User: The target is flagellar FliJ protein from Bacillaceae: MAYNYKFQKILQLKEREKEETQTIYNEALKNFEEAAEKLYSLLKRKEGLIDFQETKMVSGFSIHEIQHYQLFVSNLEQTINYQQQVVINARSQMQWCEQQLREKNIEVKKYEKMKEKDFERFKESLLIDENKQMDEISAIQFMNRGK

The starting minibinder is: SDEEAIRLFRRHRPEFRALARELLAAGESRPQVHSTLMEAMWDRADDAGVEASAEVVYNEASAILSAVEDDDDDDDD

In silico complex, binder last:
């Protein structure tokens, strides 16, 4: 007697929904990581420019070079501020997708647990049927002993 | 790496020189042309997945601008 779970189609649907949500989360995570890496690179460029300016001032930056450099760093700071907002938005989207994935995982676990309990009931019913068959065999053997 | 960045920028040297000439011809100041070159160089490094330090980008942009300015001086007869 083969085990057939009554709600197997619903379990499969929930598993597919979880898998789809996992894919969306993975993409959101990748987008966040790329945005964060870009921000880190921009911050490193800003630090490098500041460090380079300090070294170059010993070698004789002109007043015009200093002013130009400060303007360039100021423009880089504006780009950094923009990228910070991009990172914040990507993190929020990733976190929302992560929450959706958690909810789908909980749904799948609920149906998995229901199936586990149903399978235990099925196993118990097989044992009960087995015992009934053995009792029937024993009763037949008892009756055939005297007659 | 800086070595990869230098090779990359030298591969794209005609592009950077053309950009510098266009900006100078349009009347942009030397500092603005230099800044635009640095941005373009970092854009190329980003596209190639190559990390370039501020010192390398600054110096390479300076070399491009100097070369273009020397060519213009040769034309002033």
């Amino acid at each position: 007697m083969a085990y057939n779970y009554k709600f197997q189609k619903i379990l499969q649907l929930k598993e597919r929904e979880k898998e789809e949500t996992q894919t969306i989360y993975n993409e959101a995570l990748k987008n966040f990581e790329e945005a964060a890496e870009k921000l880190y690179s921009l911050l490193k460029r800003k630090e490098g420019l500041i460090d380079f300016q300090e070294t170059k001032m010993v070698s004789g930056f002109s007043i015009h070079e200093i002013q130009h450099y400060q303007l360039f760093v100021s423009n880089l700071e504006q780009t950094i501020n923009y990228q910070q907002q991009v990172v914040i938005n990507a993190r929020s989207q990733m976190q929302w997708c992560e929450q959706q994935l958690r909810e789908k995982n909980i749904e799948v676990k609920k149906y998995e647990k229901m199936k586990e309990k149903d399978f235990e009931r099925f196993k118990e019913s097989l044992l009960i049927d087995e015992n009934k068959q053995m009792d029937e065999i024993s009763a037949i053997q008892f009756m055939n002993r005297g007659k | 790496s800086d070595e990869e960045a230098i090779r990359l920028f030298r591969r794209h040297r005609p592009e950077f020189r053309a950009l510098a000439r266009e900006l100078l011809a349009a009347g942009e100041s030397r500092p603005q042309v230099h800044s635009t070159l640095m941005e373009a160089m970092w854009d190329r490094a980003d596209d190639a997945g190559v990390e370039a330090s501020a010192e390398v980008v600054y110096n390479e942009a300076s070399a491009i601008l100097s070369a273009v300015e020397d060519d213009d001086d040769d034309d002033d007869d």

Advisor: All structures and binding outcomes discussed here are computed, not measured.

User: Binder P31 rests against target H68 and makes a backbone hydrogen bond to it, while binder A54 touches target G48 and L49. Rate P31R with A54L: helps, hurts, or neutral?

Advisor: Hurts, by prediction. No reliable binding arrangement emerges, so the new contacts are unknown. Either larger side chain may crowd a close fit.

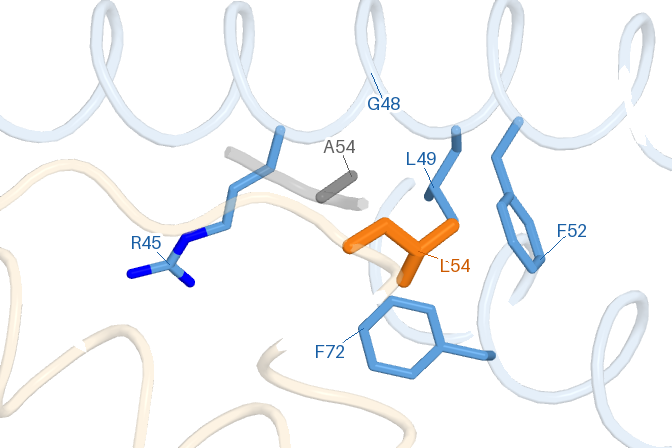
A54L, with the old side chain gray, the new one orange, and target residues including G48 and L49 blue. The close-ups each come from a single predicted structure, whose polar contacts are dashed; the text counts only contacts that most of the models share.

User: W42, in binder helix 2, lies against target R45, L49 and F72. Binder E55, in helix 3, meets target F52. Is W42F with E55H worth pursuing for binding?

Advisor: No, it is predicted to bind worse, with no dependable pose. Phenylalanine may cover less surface than tryptophan, though either mutation could be responsible.

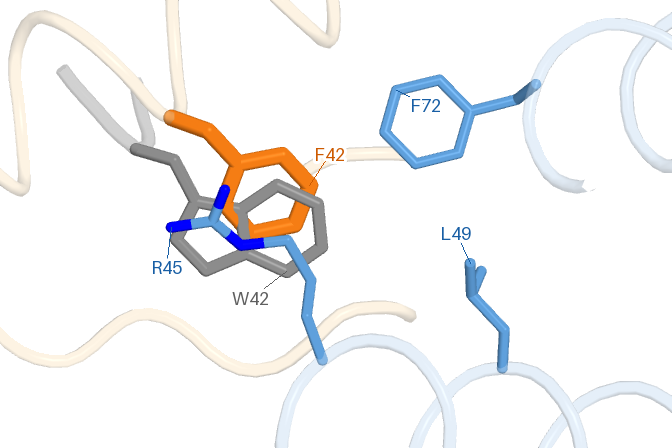
W42F beside target R45, L49 and F72.

User: W42Q and A54V replace binder residues that both touch target L49. Is this design a stronger binder?

Advisor: No, it is modelled as weaker, and its placement is uncertain. Glutamine gives up the aromatic face, and branched valine may fit poorly near target G48.

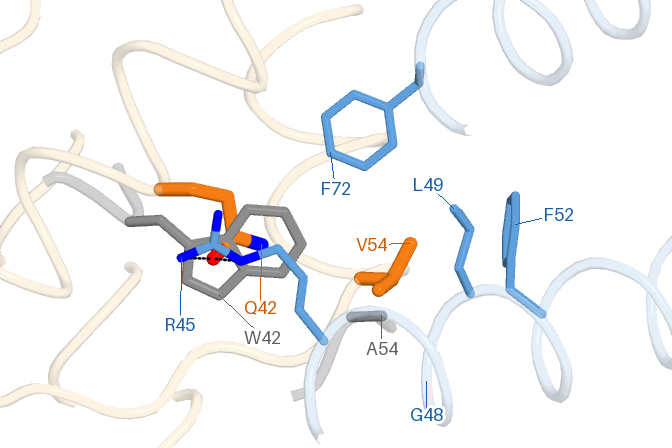
W42Q and A54V with target R45, G48, L49 and F72.

User: Rate W42D alone, replacing the ring against target R45, L49 and F72: helps, hurts, or neutral?

Advisor: It hurts predicted binding and leaves no clear pose. Aspartate could in principle pair with arginine, but probably cannot replace tryptophan's broad nonpolar contact.

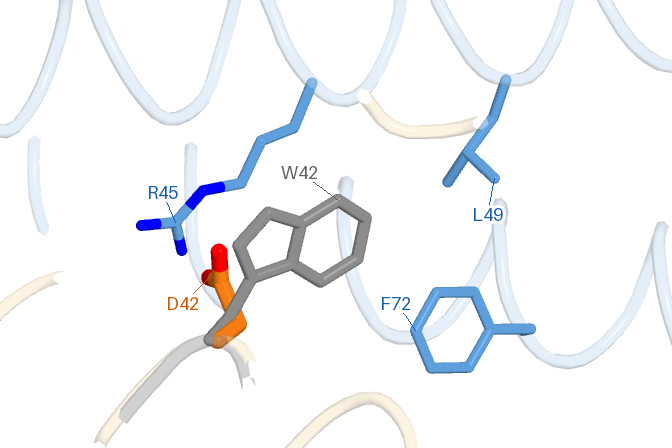
W42D laid onto the earlier pose, with target R45, L49 and F72.

User: Binder Y58, in helix 3, touches target F52 and F61. Is Y58N worth pursuing?

Advisor: No, computed binding is worse. The new contacts are unresolved, but small, polar asparagine seems a poor partner for two phenylalanines.

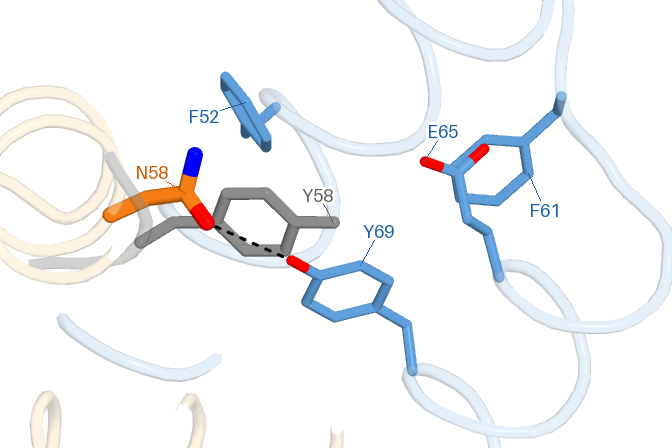
Y58N with target F52, F61, E65 and Y69.

User: Binder E39, in helix 2, lies on target F72, and binder loop residue E51 forms a salt bridge with target K44. Is E39M with E51R a stronger binder?

Advisor: No, it is predicted to be weaker, without a trustworthy pose. Arginine may repel target K44, and methionine's own effect cannot be separated.

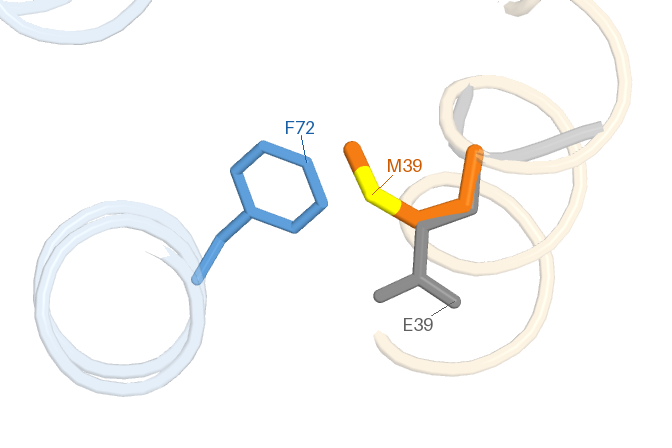
E39M laid onto the earlier pose, beside target F72.

User: Rate E51P, which removes that same salt bridge to target K44: helps, hurts, or neutral?

Advisor: Helps, by prediction, making this the best design so far. Binder P51 has no lasting target contact, but the pose shifts. Binder D43 gains a salt bridge with target R45, and binder D46 a hydrogen bond to target S41. Proline may stiffen the loop in a way that seats helix 2 better.

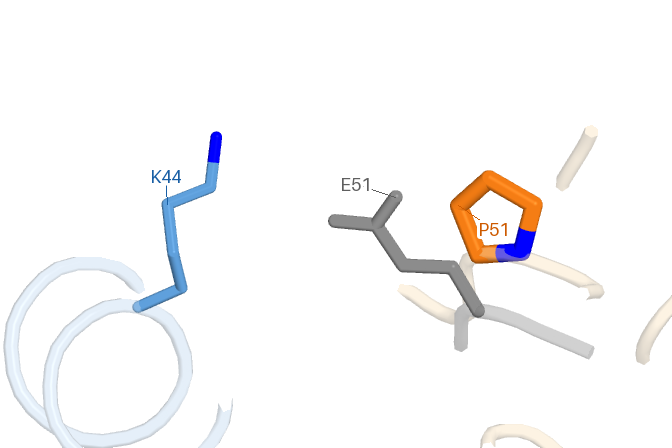
E51P beside target K44.

User: With E51P carried forward, is adding W42Q and D46L worth pursuing? Binder W42 covers target R45, L49 and F72, while binder D46 bonds with target S41 and R45.

Advisor: No, predicted binding is far worse, with no settled pose. The design probably sacrifices both aromatic packing and polar pairing.

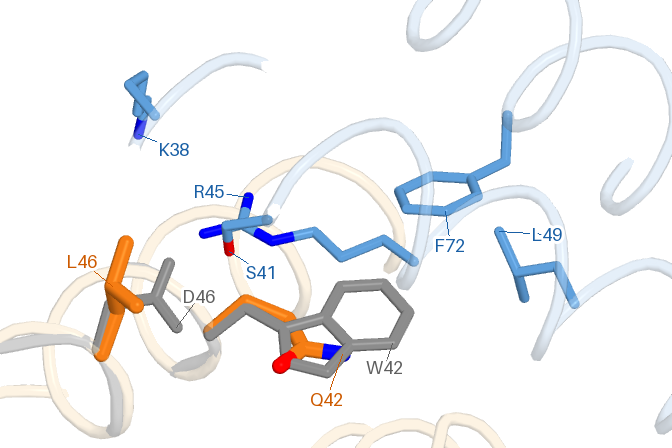
W42Q and D46L laid onto the earlier pose, with target S41, R45, L49 and F72.

User: Binder P31 touches target H68, and binder D43 pairs with target R45. Is P31N with D43L a stronger binder?

Advisor: No, it is modelled as much weaker and cannot be placed reliably. Leucine cannot form the salt bridge, and losing proline's rigid ring may also matter.

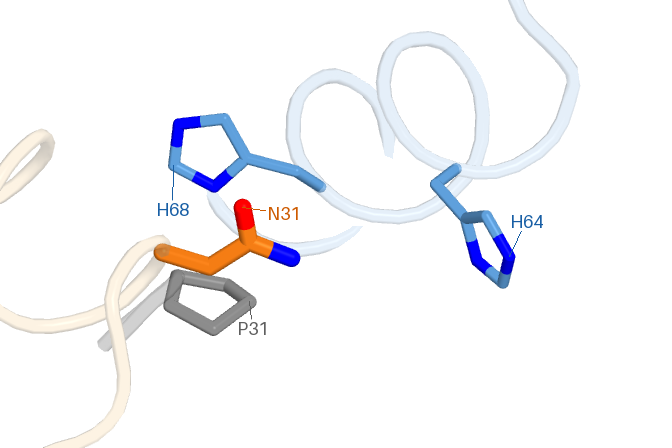
P31N with target H64 and H68.

User: Binder E55 rests against target F52. Rate E55K: helps, hurts, or neutral?

Advisor: It hurts predicted binding badly, and no clear pose emerges. The charge reversal may matter, but the contact with target F52 does not explain so large a loss.

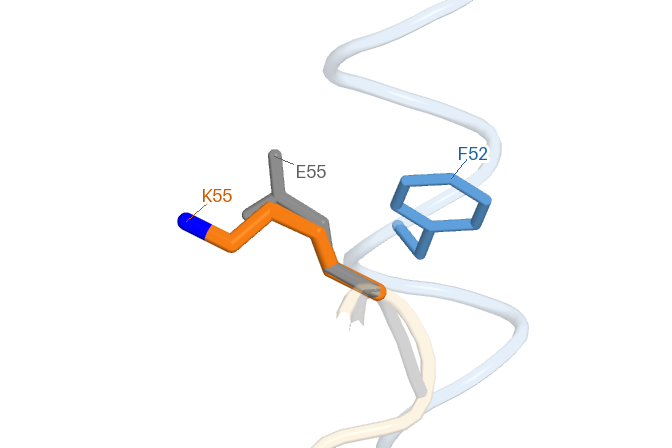
E55K laid onto the earlier pose, beside target F52.

User: Binder A54 now touches target G48, L49 and F52, and binder Y58 meets target F52 and H68. Is A54P with Y58S worth pursuing?

Advisor: No, it is expected to bind far worse, with its contacts unresolved. Proline may disturb helix 3, while serine offers no ring for packing.

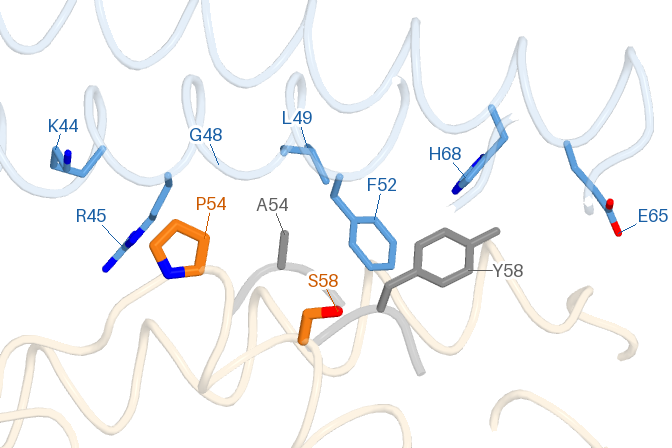
A54P and Y58S with target G48, L49, F52 and H68.

User: E39G removes a binder side chain lying on target F72. Is it a stronger binder?

Advisor: No, it is predicted to bind about as well, and is not kept. The glycine only grazes target R45 and F72. Binder Q32 gains contact with target L71, and binder S35 a hydrogen bond to target N75. Either these compensate, or the glutamate contributes little.

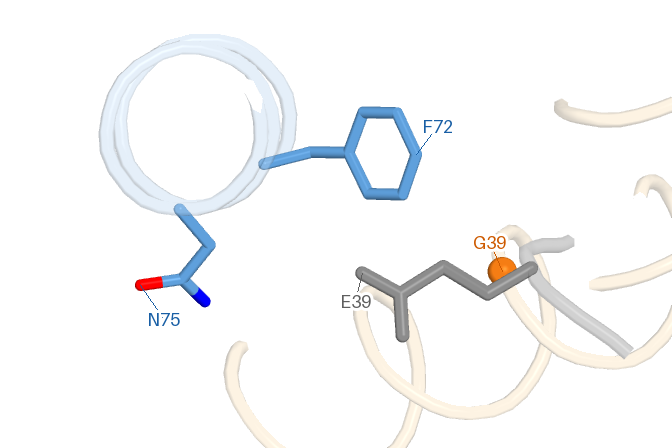
E39G with target F72 and N75.

User: Rate E39F, at that position facing target F72, together with D75E, in a binder loop with no persistent target contact: helps, hurts, or neutral?

Advisor: It helps greatly, by prediction, and both join E51P in the best design so far. Binder F39 lies against target F72, N75 and L76, while binder E75 still makes no stable contact. Binder R30 now touches and hydrogen-bonds to target H68, and binder S35 bonds to target N75. The ring plausibly suits this largely nonpolar patch, though neither mutation is tested alone.

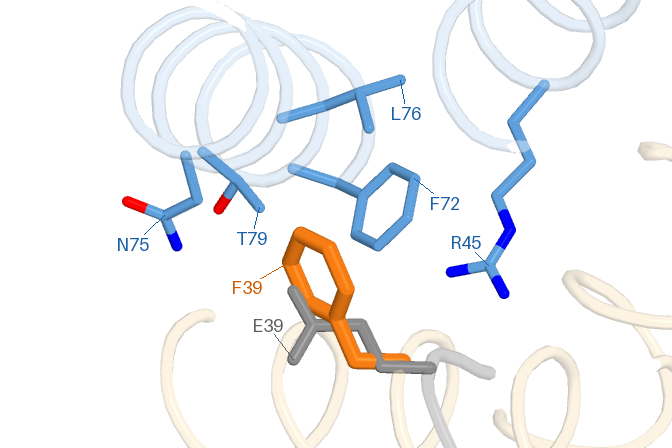
E39F with target F72, N75, L76 and T79.

User: Binder S35 touches target F72 and bonds to target N75. Binder Y58 meets target F52, H68 and Y69 and hydrogen-bonds to the backbone of target E65. Is S35R with Y58M worth pursuing?

Advisor: No, computed binding is far worse, with no dependable pose. Arginine may be too bulky for serine's place, and methionine lacks a flat ring.

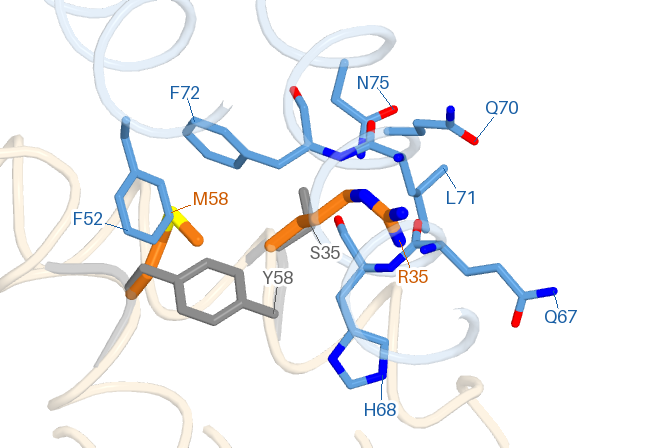
S35R and Y58M laid onto the earlier pose, with target F52, H68, F72 and N75.

User: Binder W42 still covers target R45, L49 and F72, and binder A54 touches target L49 and F52. Is W42D with A54G a stronger binder?

Advisor: No, it is predicted to be far weaker, and its placement is unclear. Both mutations probably strip packing from target L49, and glycine may loosen the helix.

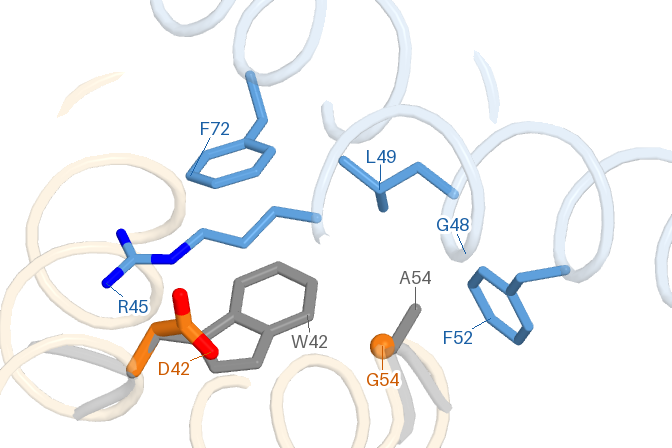
W42D and A54G laid onto the earlier pose, with target R45, L49, F52 and F72.

User: Binder D46 bonds with target S41 and R45. Binder Y58 sits among target F52, H68 and Y69, bonding to the backbone of target E65. Rate D46E with Y58F: helps, hurts, or neutral?

Advisor: Helps, by prediction, and both are kept. Binder E46 retains the hydrogen bond to target S41 and the salt bridge with target R45. Binder F58 loses the hydrogen bond but nestles against target F52, E65, H68 and Y69. The ring seems to matter more than the hydroxyl, though the gain cannot be assigned to either mutation.

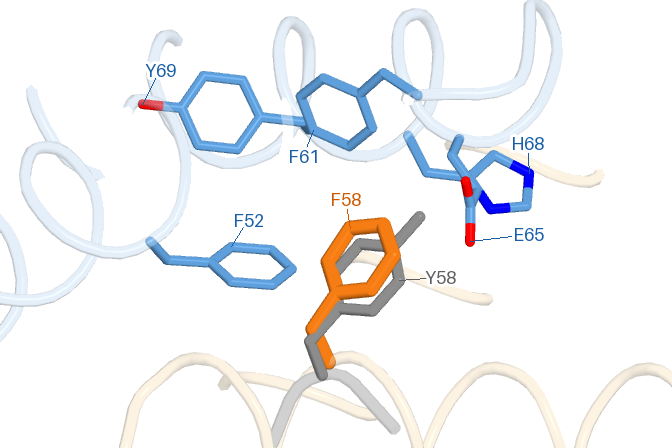
Y58F with target F52, E65, H68 and Y69.

User: Which design is best overall?

Advisor: The one carrying E39F, D46E, E51P, Y58F and D75E, predicted to bind far better than the start and with a confidently modelled interface: SDEEAIRLFRRHRPEFRALARELLAAGESRPQVHSTLMFAMWDRAEDAGVPASAEVVFNEASAILSAVEDDDDDEDD

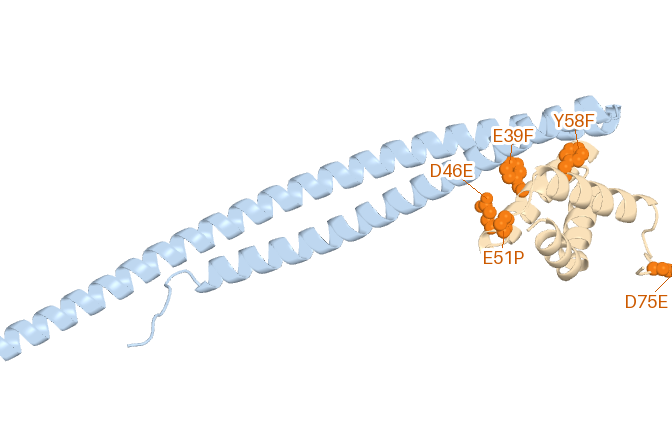
The whole final complex, with the target pale blue, the binder pale orange and the mutated side chains as orange spheres.

User: What does this target want from a binder?

Advisor: The predictions favor aromatic side chains on its nonpolar surface: binder F39 against target F72 and L76, binder W42 across target R45, L49 and F72, and binder F58 among target F52, H68 and Y69. Alongside these, they favor acids at binder positions 43 and 46 facing target R45, and proline at loop position 51.

They also favor keeping binder P31, S35 and A54 as compact contacts, although that evidence comes only from paired mutations. The clearest things to avoid are small polar replacements for the rings at binder positions 42 and 58, and lysine in place of binder E55.